Design review of a helical minibinder for a helix-turn-helix transcriptional regulator

The target, a helix-turn-helix transcriptional regulator from Alphaproteobacteria, has this sequence: MVSFQSDPAHVDRAFFALSNATRRGMTEMLLREGEKPMRELARPFGISLPGAMKHIGVLQEAGIVSCRRQGRENLCSVDAGALQTAAGWFEFHARFWSVSFERLGKVLAEKKKK

The starting design is a 76-residue minibinder: GEEEEEEEIEELEEELEELLAELERARARYERARERLRRAGREDRRERALIIIELISIQLEKGDIFDRIIAVLAAQ

The two are predicted to dock like this:
Amino acid sequence: MVSFQSDPAHVDRAFFALSNATRRGMTEMLLREGEKPMRELARPFGISLPGAMKHIGVLQEAGIVSCRRQGRENLCSVDAGALQTAAGWFEFHARFWSVSFERLGKVLAEKKKK
Amino acid sequence: GEEEEEEEIEELEEELEELLAELERARARYERARERLRRAGREDRRERALIIIELISIQLEKGDIFDRIIAVLAAQ
């Protein structure tokens, strides 16, 4: 069992997986439309099948997407539980960024008044 | 000359104000999405997951805006 709070490598993989717009789009498509063959995940994003396979591989390593073979198809689906853990990590970082942005805003306001 | 320098400074200040406004709008969108997630029922796993993706996307947008702000400040 992987503990998201105590496994820095897993957190890094989740962050990397969700930092890319194409991978977010693929994840959203799978959530909205349900399980899909991997071959159907390339064209909507204007990429080659090998390119889609690479993106799906990153999502799989992060635990966000699961794939299973059915006949000749490789069917991909999203693990919503893994997304909950990733969101927690992003929320932690968002608090850090919010404090930094507020401090920056105060510095800029002082500089502008000079 | 002096007039060109003043105009350039005004352009940078205007860009900075717009970036700060963009950042505040993104923060507000983030908070509204967080509220939607809090209200979503646990049985709505798909809807919750979509909101989580939205939250991640907004946070990345805020980071991009921050980088652009830093670039404007560096130009001064």
């Amino acid at each position: 069992m992987v503990s998201f709070q105590s496994d820095p490598a897993h957190v890094d993989r989740a962050f990397f997986a969700l930092s890319n717009a194409t991978r977010r789009g693929m994840t959203e498509m799978l959530l909205r439309e349900g399980e899909k063959p991997m071959r159907e995940l390339a064209r909507p994003f204007g990429i080659s099948l090998p390119g889609a396979m690479k993106h799906i591989g990153v999502l799989q390593e992060a635990g966000i997407v699961s794939c299973r073979r059915q006949g000749r198809e490789n069917l991909c689906s999203v693990d919503a539980g893994a997304l909950q853990t990733a969101a927690g990590w992003f929320e932690f970082h968002a608090r850090f960024w919010s404090v930094s942005f507020e401090r920056l805003g105060k510095v800029l306001a002082e500089k502008k008044k000079k | 000359g002096e007039e060109e320098e003043e105009e350039e400074i005004e352009e940078l200040e205007e860009e900075l104000e717009e970036l700060l406004a963009e950042l505040e709008r993104a923060r507000a969108r983030y908070e509204r999405a967080r509220e939607r997630l809090r209200r979503a029922g646990r049985e709505d796993r798909r809807e919750r997951a979509l909101i989580i993706i939205e939250l991640i996307s907004i946070q990345l947008e805020k980071g991009d805006i921050f980088d652009r702000i830093i670039a404007v400040l560096a130009a001064q």

The site is mostly helical. One part includes target Leu18, Arg24, Glu28 and Leu31, another runs from Leu83 to Ala94, and a third extends from Trp97 to Lys112. The binder meets it with two helices. Every structure and binding effect here, however plausible, is computed and has not been measured. Mutations always refer to the binder, and each design is compared with its parent, the best design up to that point.

The first design is I53Y/Q59Y, and the predicted verdict is a large loss. In the parent, binder Ile53 lies against target Arg24, Thr27 and Glu28, and binder Gln59 against target Ala94. With the tyrosines, the binder has no reliable modelled placement. The rings may be too bulky, but neither can be blamed alone.

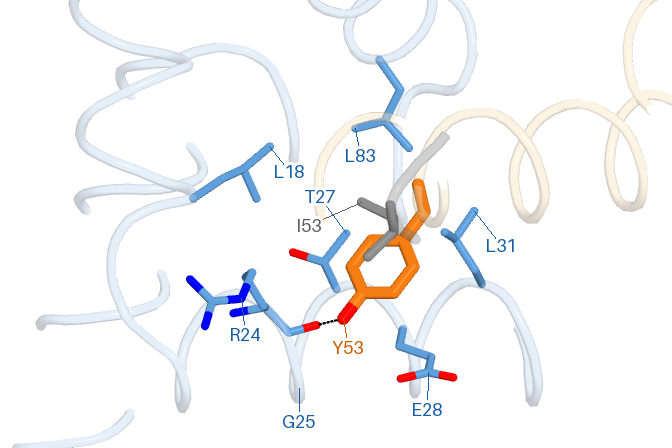
I53Y beside target Arg24, Thr27 and Glu28, with the old side chain in gray, the new one in orange and target residues in blue. Only one of the repeated predictions is pictured each time, with dashes for its possible hydrogen bonds; the text follows the consensus of the predictions, so the two can differ.

Think of E17Q as neutral for predicted binding. Binder Glu17 forms a salt bridge with target Lys112, and the uncharged glutamine simply rests against that lysine. The charge pair seems to contribute little, as is common for exposed salt bridges.

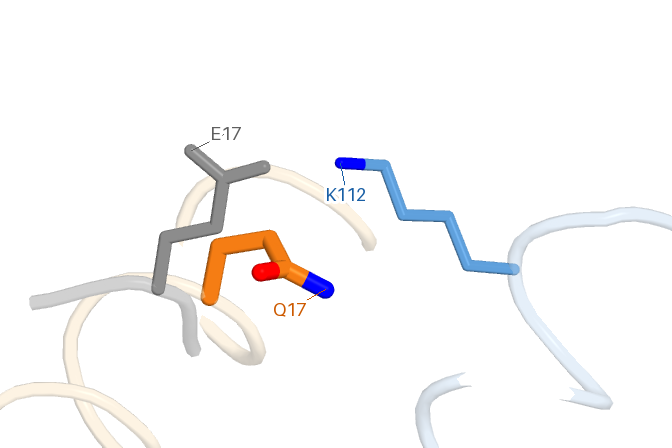
E17Q next to target Lys112.

With Y30F/I53L, computed binding holds. Binder residue 30 still touches target Ala94 without its hydroxyl. Leucine at 53 keeps target Thr27 and Glu28 and exchanges Arg24 for Leu18, while binder Leu50 loses target Glu28. These conservative swaps appear to trade comparable contacts.

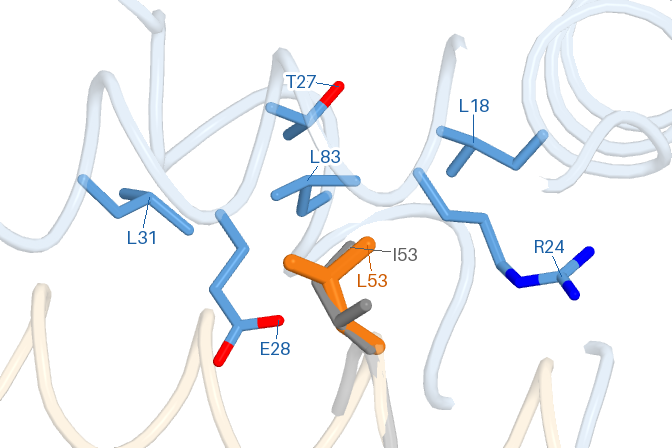
I53L among target Leu18, Arg24, Thr27 and Glu28.

For E17A/Q76L, the predicted verdict is neutral. The binder gives up both the Glu17 salt bridge to target Lys112 and the Gln76 hydrogen bond to target Lys111, and neither replacement finds a lasting partner. This polar edge of the interface looks dispensable.

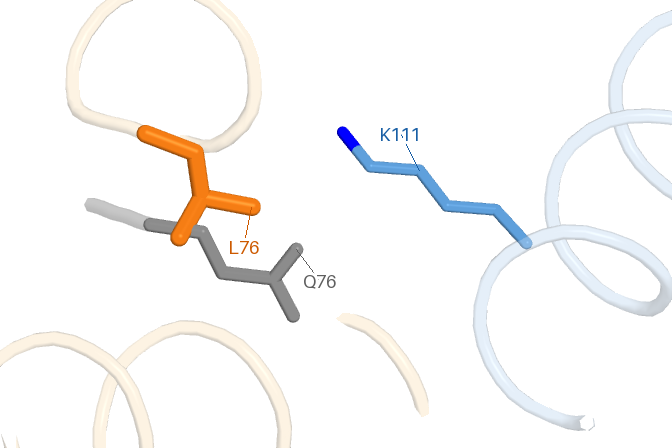
Q76L near target Lys111.

Think of L50G/I52L as a downgrade to predicted binding. Binder Leu50 covers target Glu28, Leu31 and Arg32, whereas glycine only grazes Leu31. Leucine at 52 keeps target Gln84 and Ala87 but shifts from Leu83 toward Gly88 and Glu91. New hydrogen bonds elsewhere do not compensate. Lost packing and glycine's poor helix propensity are plausible causes, though the mutations are not separated.

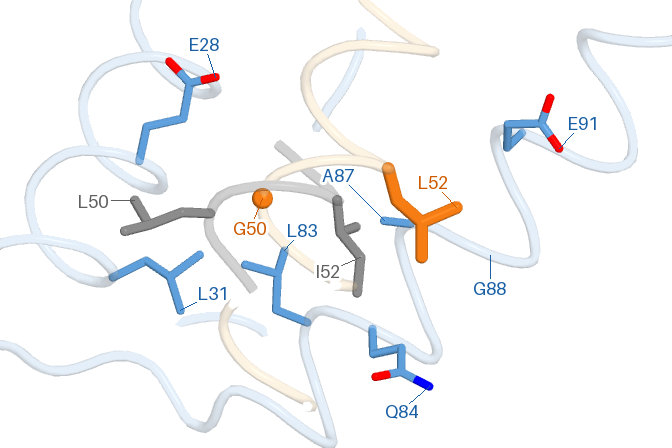
L50G/I52L with target Glu28, Leu31, Leu83, Gln84, Ala87 and Glu91.

Modelled binding worsens with I69W. Binder Ile69 touches target Leu104, and tryptophan keeps that contact and adds Leu108. The contacts do not explain the loss, although the large ring may fit awkwardly here.

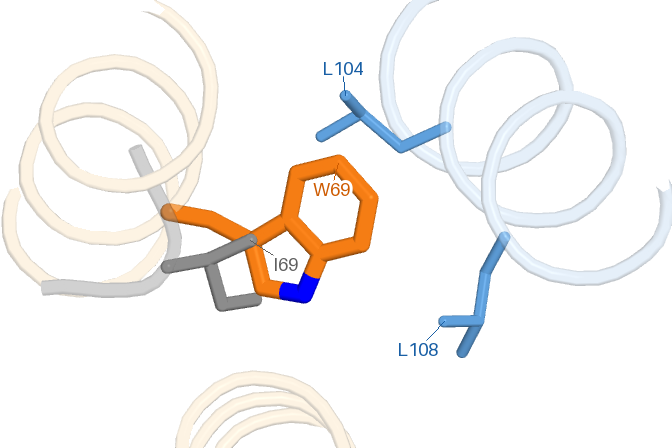
I69W against target Leu104 and Leu108.

The predicted verdict on L50I/I52S is neutral. Isoleucine at 50 preserves the contacts with target Glu28, Leu31 and Arg32. Serine at 52 lets go of target Leu83 and Gln84 and just brushes Ala87, which binder Ile56 now also reaches. Position 52 apparently does not need a large hydrophobic side chain.

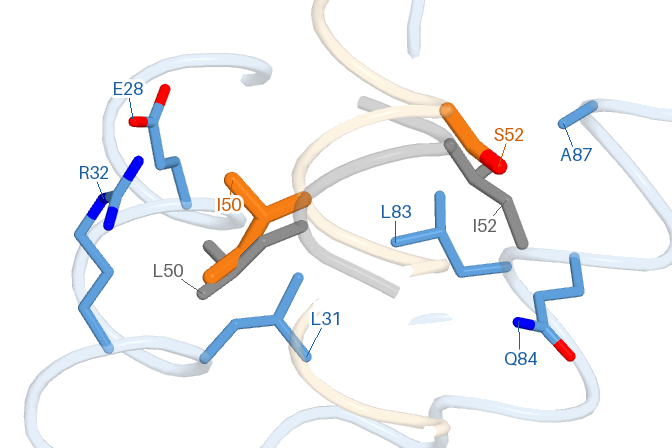
L50I/I52S with target Glu28, Leu31, Arg32, Leu83, Gln84 and Ala87.

R46M/I56F is best read as a predicted downgrade. Methionine at 46 touches target Leu31, as the arginine does. Phenylalanine at 56 keeps the isoleucine's partners, target Leu18 and Phe90, and adds Phe15 and Ala86. Crowding by the ring or removal of the charge could be responsible, but the contacts do not settle it.

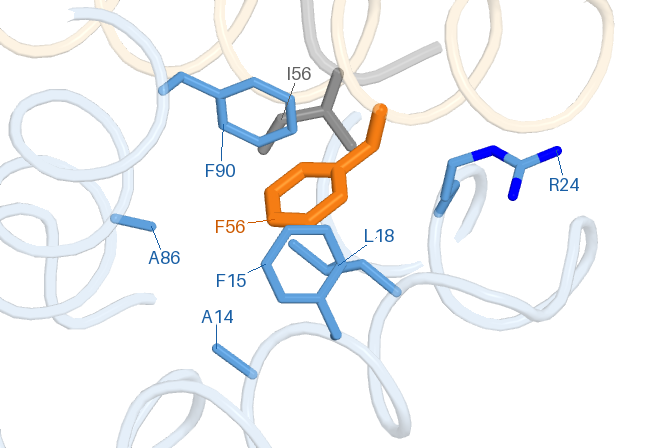
I56F among target Phe15, Leu18, Ala86 and Phe90.

Expected binding holds with D64S. Neither side chain engages the target consistently, which probably explains the indifference. Binder Gln59 loses its contact with target Ala94 at no evident cost.

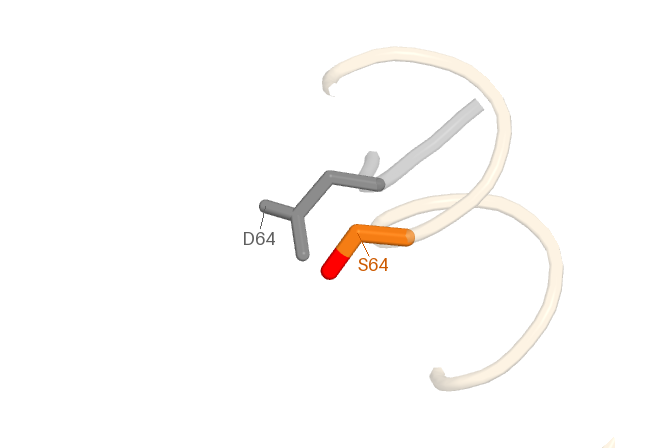
D64S, with no target residue close enough to be drawn.

For Q59M, the predicted verdict is a gain. Binder Gln59 touches target Ala94, while methionine lies against Trp89 instead. Binder Leu37, Ala49 and Leu55 also pick up target Ala87, Ala80 and Phe90, respectively. A flexible, nonpolar side chain plausibly suits this aromatic patch and lets the surrounding interface settle. This design becomes the parent.

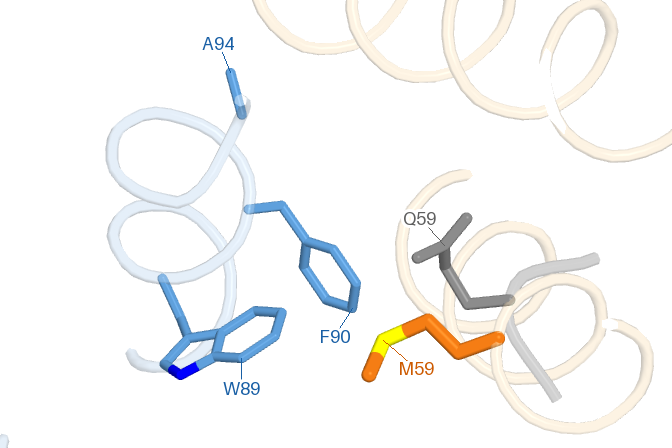
Q59M near target Trp89, Phe90 and Ala94.

Think of Y30R as a severe downgrade to computed binding. In the new parent, binder Tyr30 rests on target Phe90, but arginine only skims Ala94 and Ser98. Binder Leu37 and Ile52 also lose target Ala87 and Leu83. The likely cost is replacing an aromatic contact with a charge in a nonpolar region.

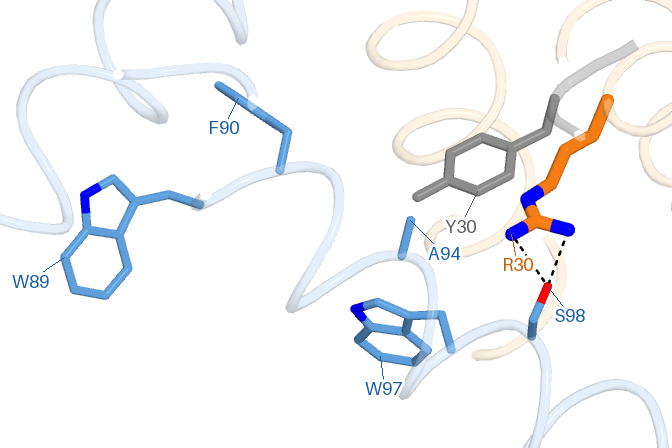
Y30R with target Phe90, Ala94 and Ser98.

With K62M/I70W, predicted binding improves. Methionine at 62 keeps the lysine's contact with target Trp97 without bringing a charge to the ring. Binder Ile70 has no consistent partner, whereas tryptophan spans target Arg103, Leu104 and Val107. Binder Arg27 gains target Phe101, and the Glu17 salt bridge disappears. Either mutation could supply the benefit, and both are carried forward.

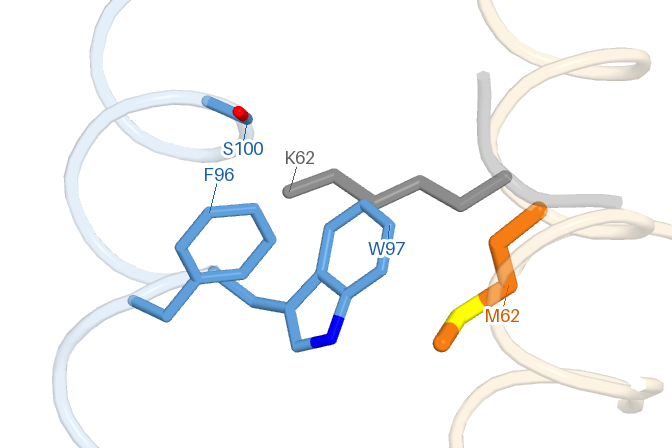
K62M beside target Phe96, Trp97 and Ser100.

L16M/F66Y earns a neutral verdict in the predictions. Methionine at 16 meets target Leu108 more fully than leucine does, and tyrosine at 66 keeps the phenylalanine's contacts with target Trp97, Ser100, Phe101 and Leu104. Binder Tyr30 loses target Trp97. The added hydroxyl seems tolerated, with no sign that it helps.

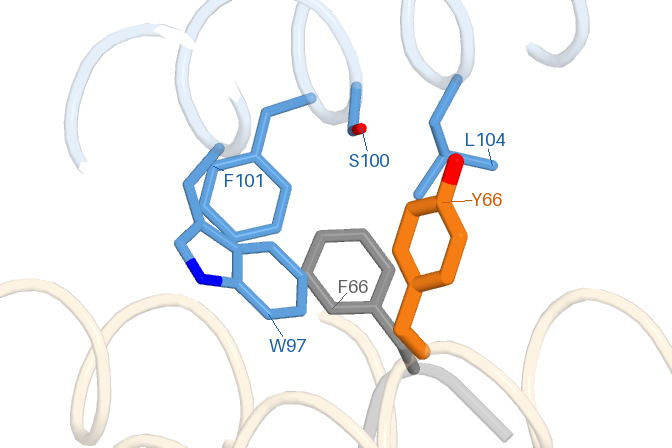
F66Y among target Trp97, Ser100, Phe101 and Leu104.

Think of I52V/S57G as an upgrade to modelled binding. Valine at 52 keeps target Ala87 and trades Leu83 for Ala86, while glycine at 57 nearly gives up the serine's contact with target Arg24. Binder Met59 gains target Phe90 and Phe96. Smaller side chains may let the helix sit closer, though the credit cannot be divided. Both mutations join the parent.

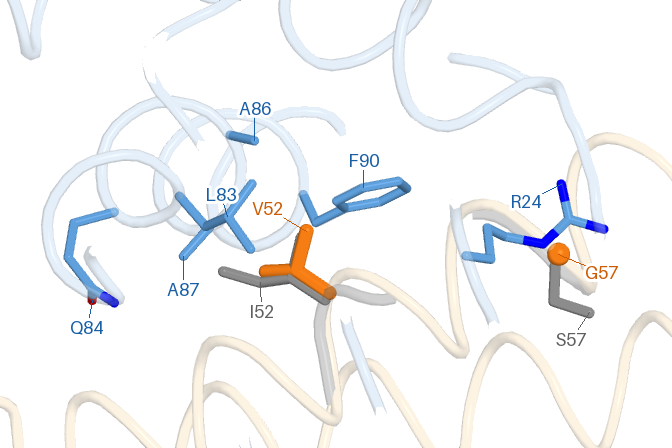
I52V/S57G with target Arg24, Leu83, Ala86 and Ala87.

Predicted binding worsens with R34F/G57W. Binder Arg34 hydrogen bonds to the backbone of target Phe90 and Glu91, and phenylalanine can only lean against those residues and Ala94. Tryptophan at 57, where glycine hardly reaches Arg24, bonds to the backbone of target Leu18 and touches Ser19, Asn20, Ala21 and Arg24. Binder Leu37 and Ala49 lose target Glu91 and Ala80. The missing arginine bonds, or a ring wedging the helix outward, could account for the loss.

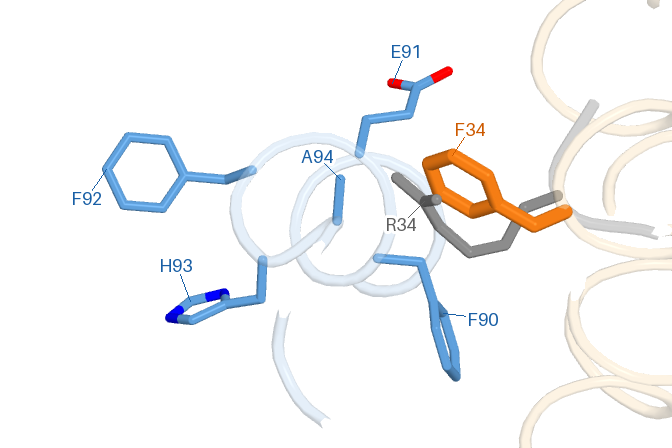
R34F beside target Phe90, Glu91 and Ala94.

On Y30F/M59D, the computed verdict is neutral. Phenylalanine at 30 keeps target Phe90 and exchanges Trp97 for Phe96. Binder Met59 sits among target Trp89, Phe90, Phe96 and Trp97, while aspartate retains only Trp97 and hydrogen bonds to it. Binder Glu13 also gains a salt bridge to target Lys111. These polar contacts may offset the lost packing, so methionine is evidently not the only workable choice at 59.

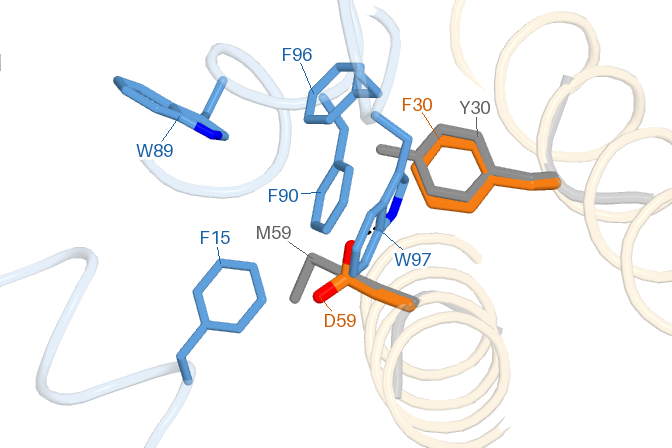
Y30F/M59D among target Trp89, Phe90, Phe96 and Trp97.

R45H/A49Y amounts to a downgrade in predicted binding. Binder Arg45 touches target Gln84, but histidine finds no stable partner. Tyrosine at 49 keeps the alanine's contacts with target Leu31, Ala80 and Leu83 and hydrogen bonds to Gln84. Meanwhile binder Arg48 loses its own bond to that glutamine, and binder Ile53 loses target Leu83. The ring may displace its neighbours, though the histidine could share the blame.

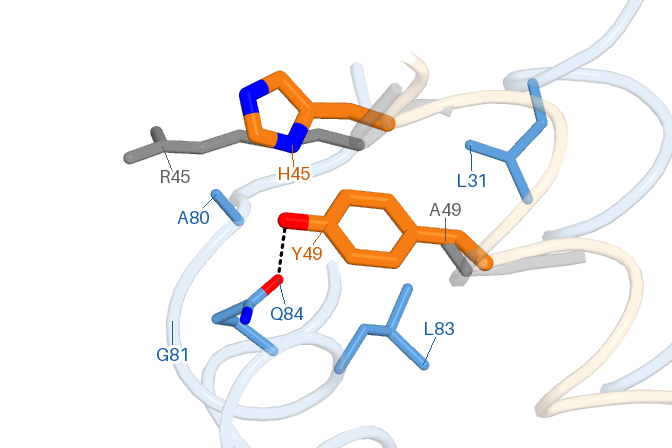
R45H/A49Y with target Leu31, Ala80, Leu83 and Gln84.

The best design overall carries I52V/S57G/Q59M/K62M/I70W and is predicted to bind far better than the start, with a confidently modelled interface: GEEEEEEEIEELEEELEELLAELERARARYERARERLRRAGREDRRERALIVIELIGIMLEMGDIFDRIWAVLAAQ

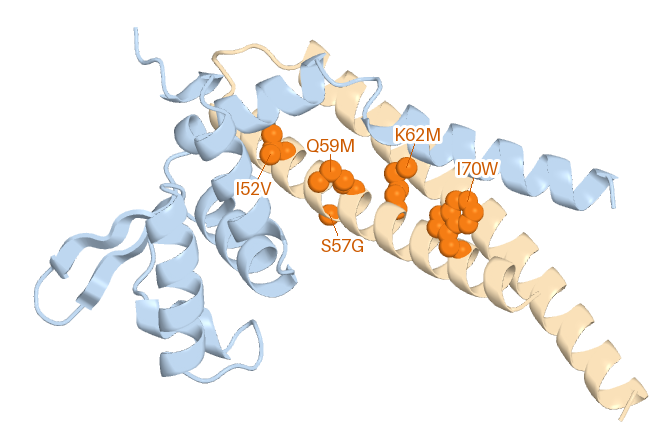
The final complex, with the target in pale blue, the binder in pale orange and the side chains that differ from the start as orange spheres.

The predictions favor a largely nonpolar binder face over the target's aromatic stretch from Trp89 to Phe101. Binder position 30 suits tyrosine or phenylalanine against target Phe90, and position 66 takes either ring against target Trp97, Phe101 and Leu104. Methionine at 59 is the only improvement isolated to a single mutation, although aspartate is tolerated alongside Phe30. Methionine at 62 and tryptophan at 70 are favored as a pair, extending coverage to target Val107.

Toward target Leu18, Leu31 and Ala87, the predictions favor modest side chains on the binder: leucine or isoleucine at 50 and 53, isoleucine at 56, alanine at 49, and valine at 52 together with glycine at 57. Binder Arg34, Arg45 and Arg48 supply contacts around target Gln84 and Glu91 and are reasonable to keep, whereas polar links to target Lys111 and Lys112 appear optional.

The clearest things to avoid are arginine at binder position 30 and tryptophan at 69. Designs with glycine at 50, or with new aromatic rings at 34, 49, 53, 56, 57 or 59, also fare worse, though each of those changes comes with a second mutation. On this target, predicted binding seems to depend more on fit than on added contact, and the one newly introduced ring that is carried forward sits where the parent makes no lasting contact.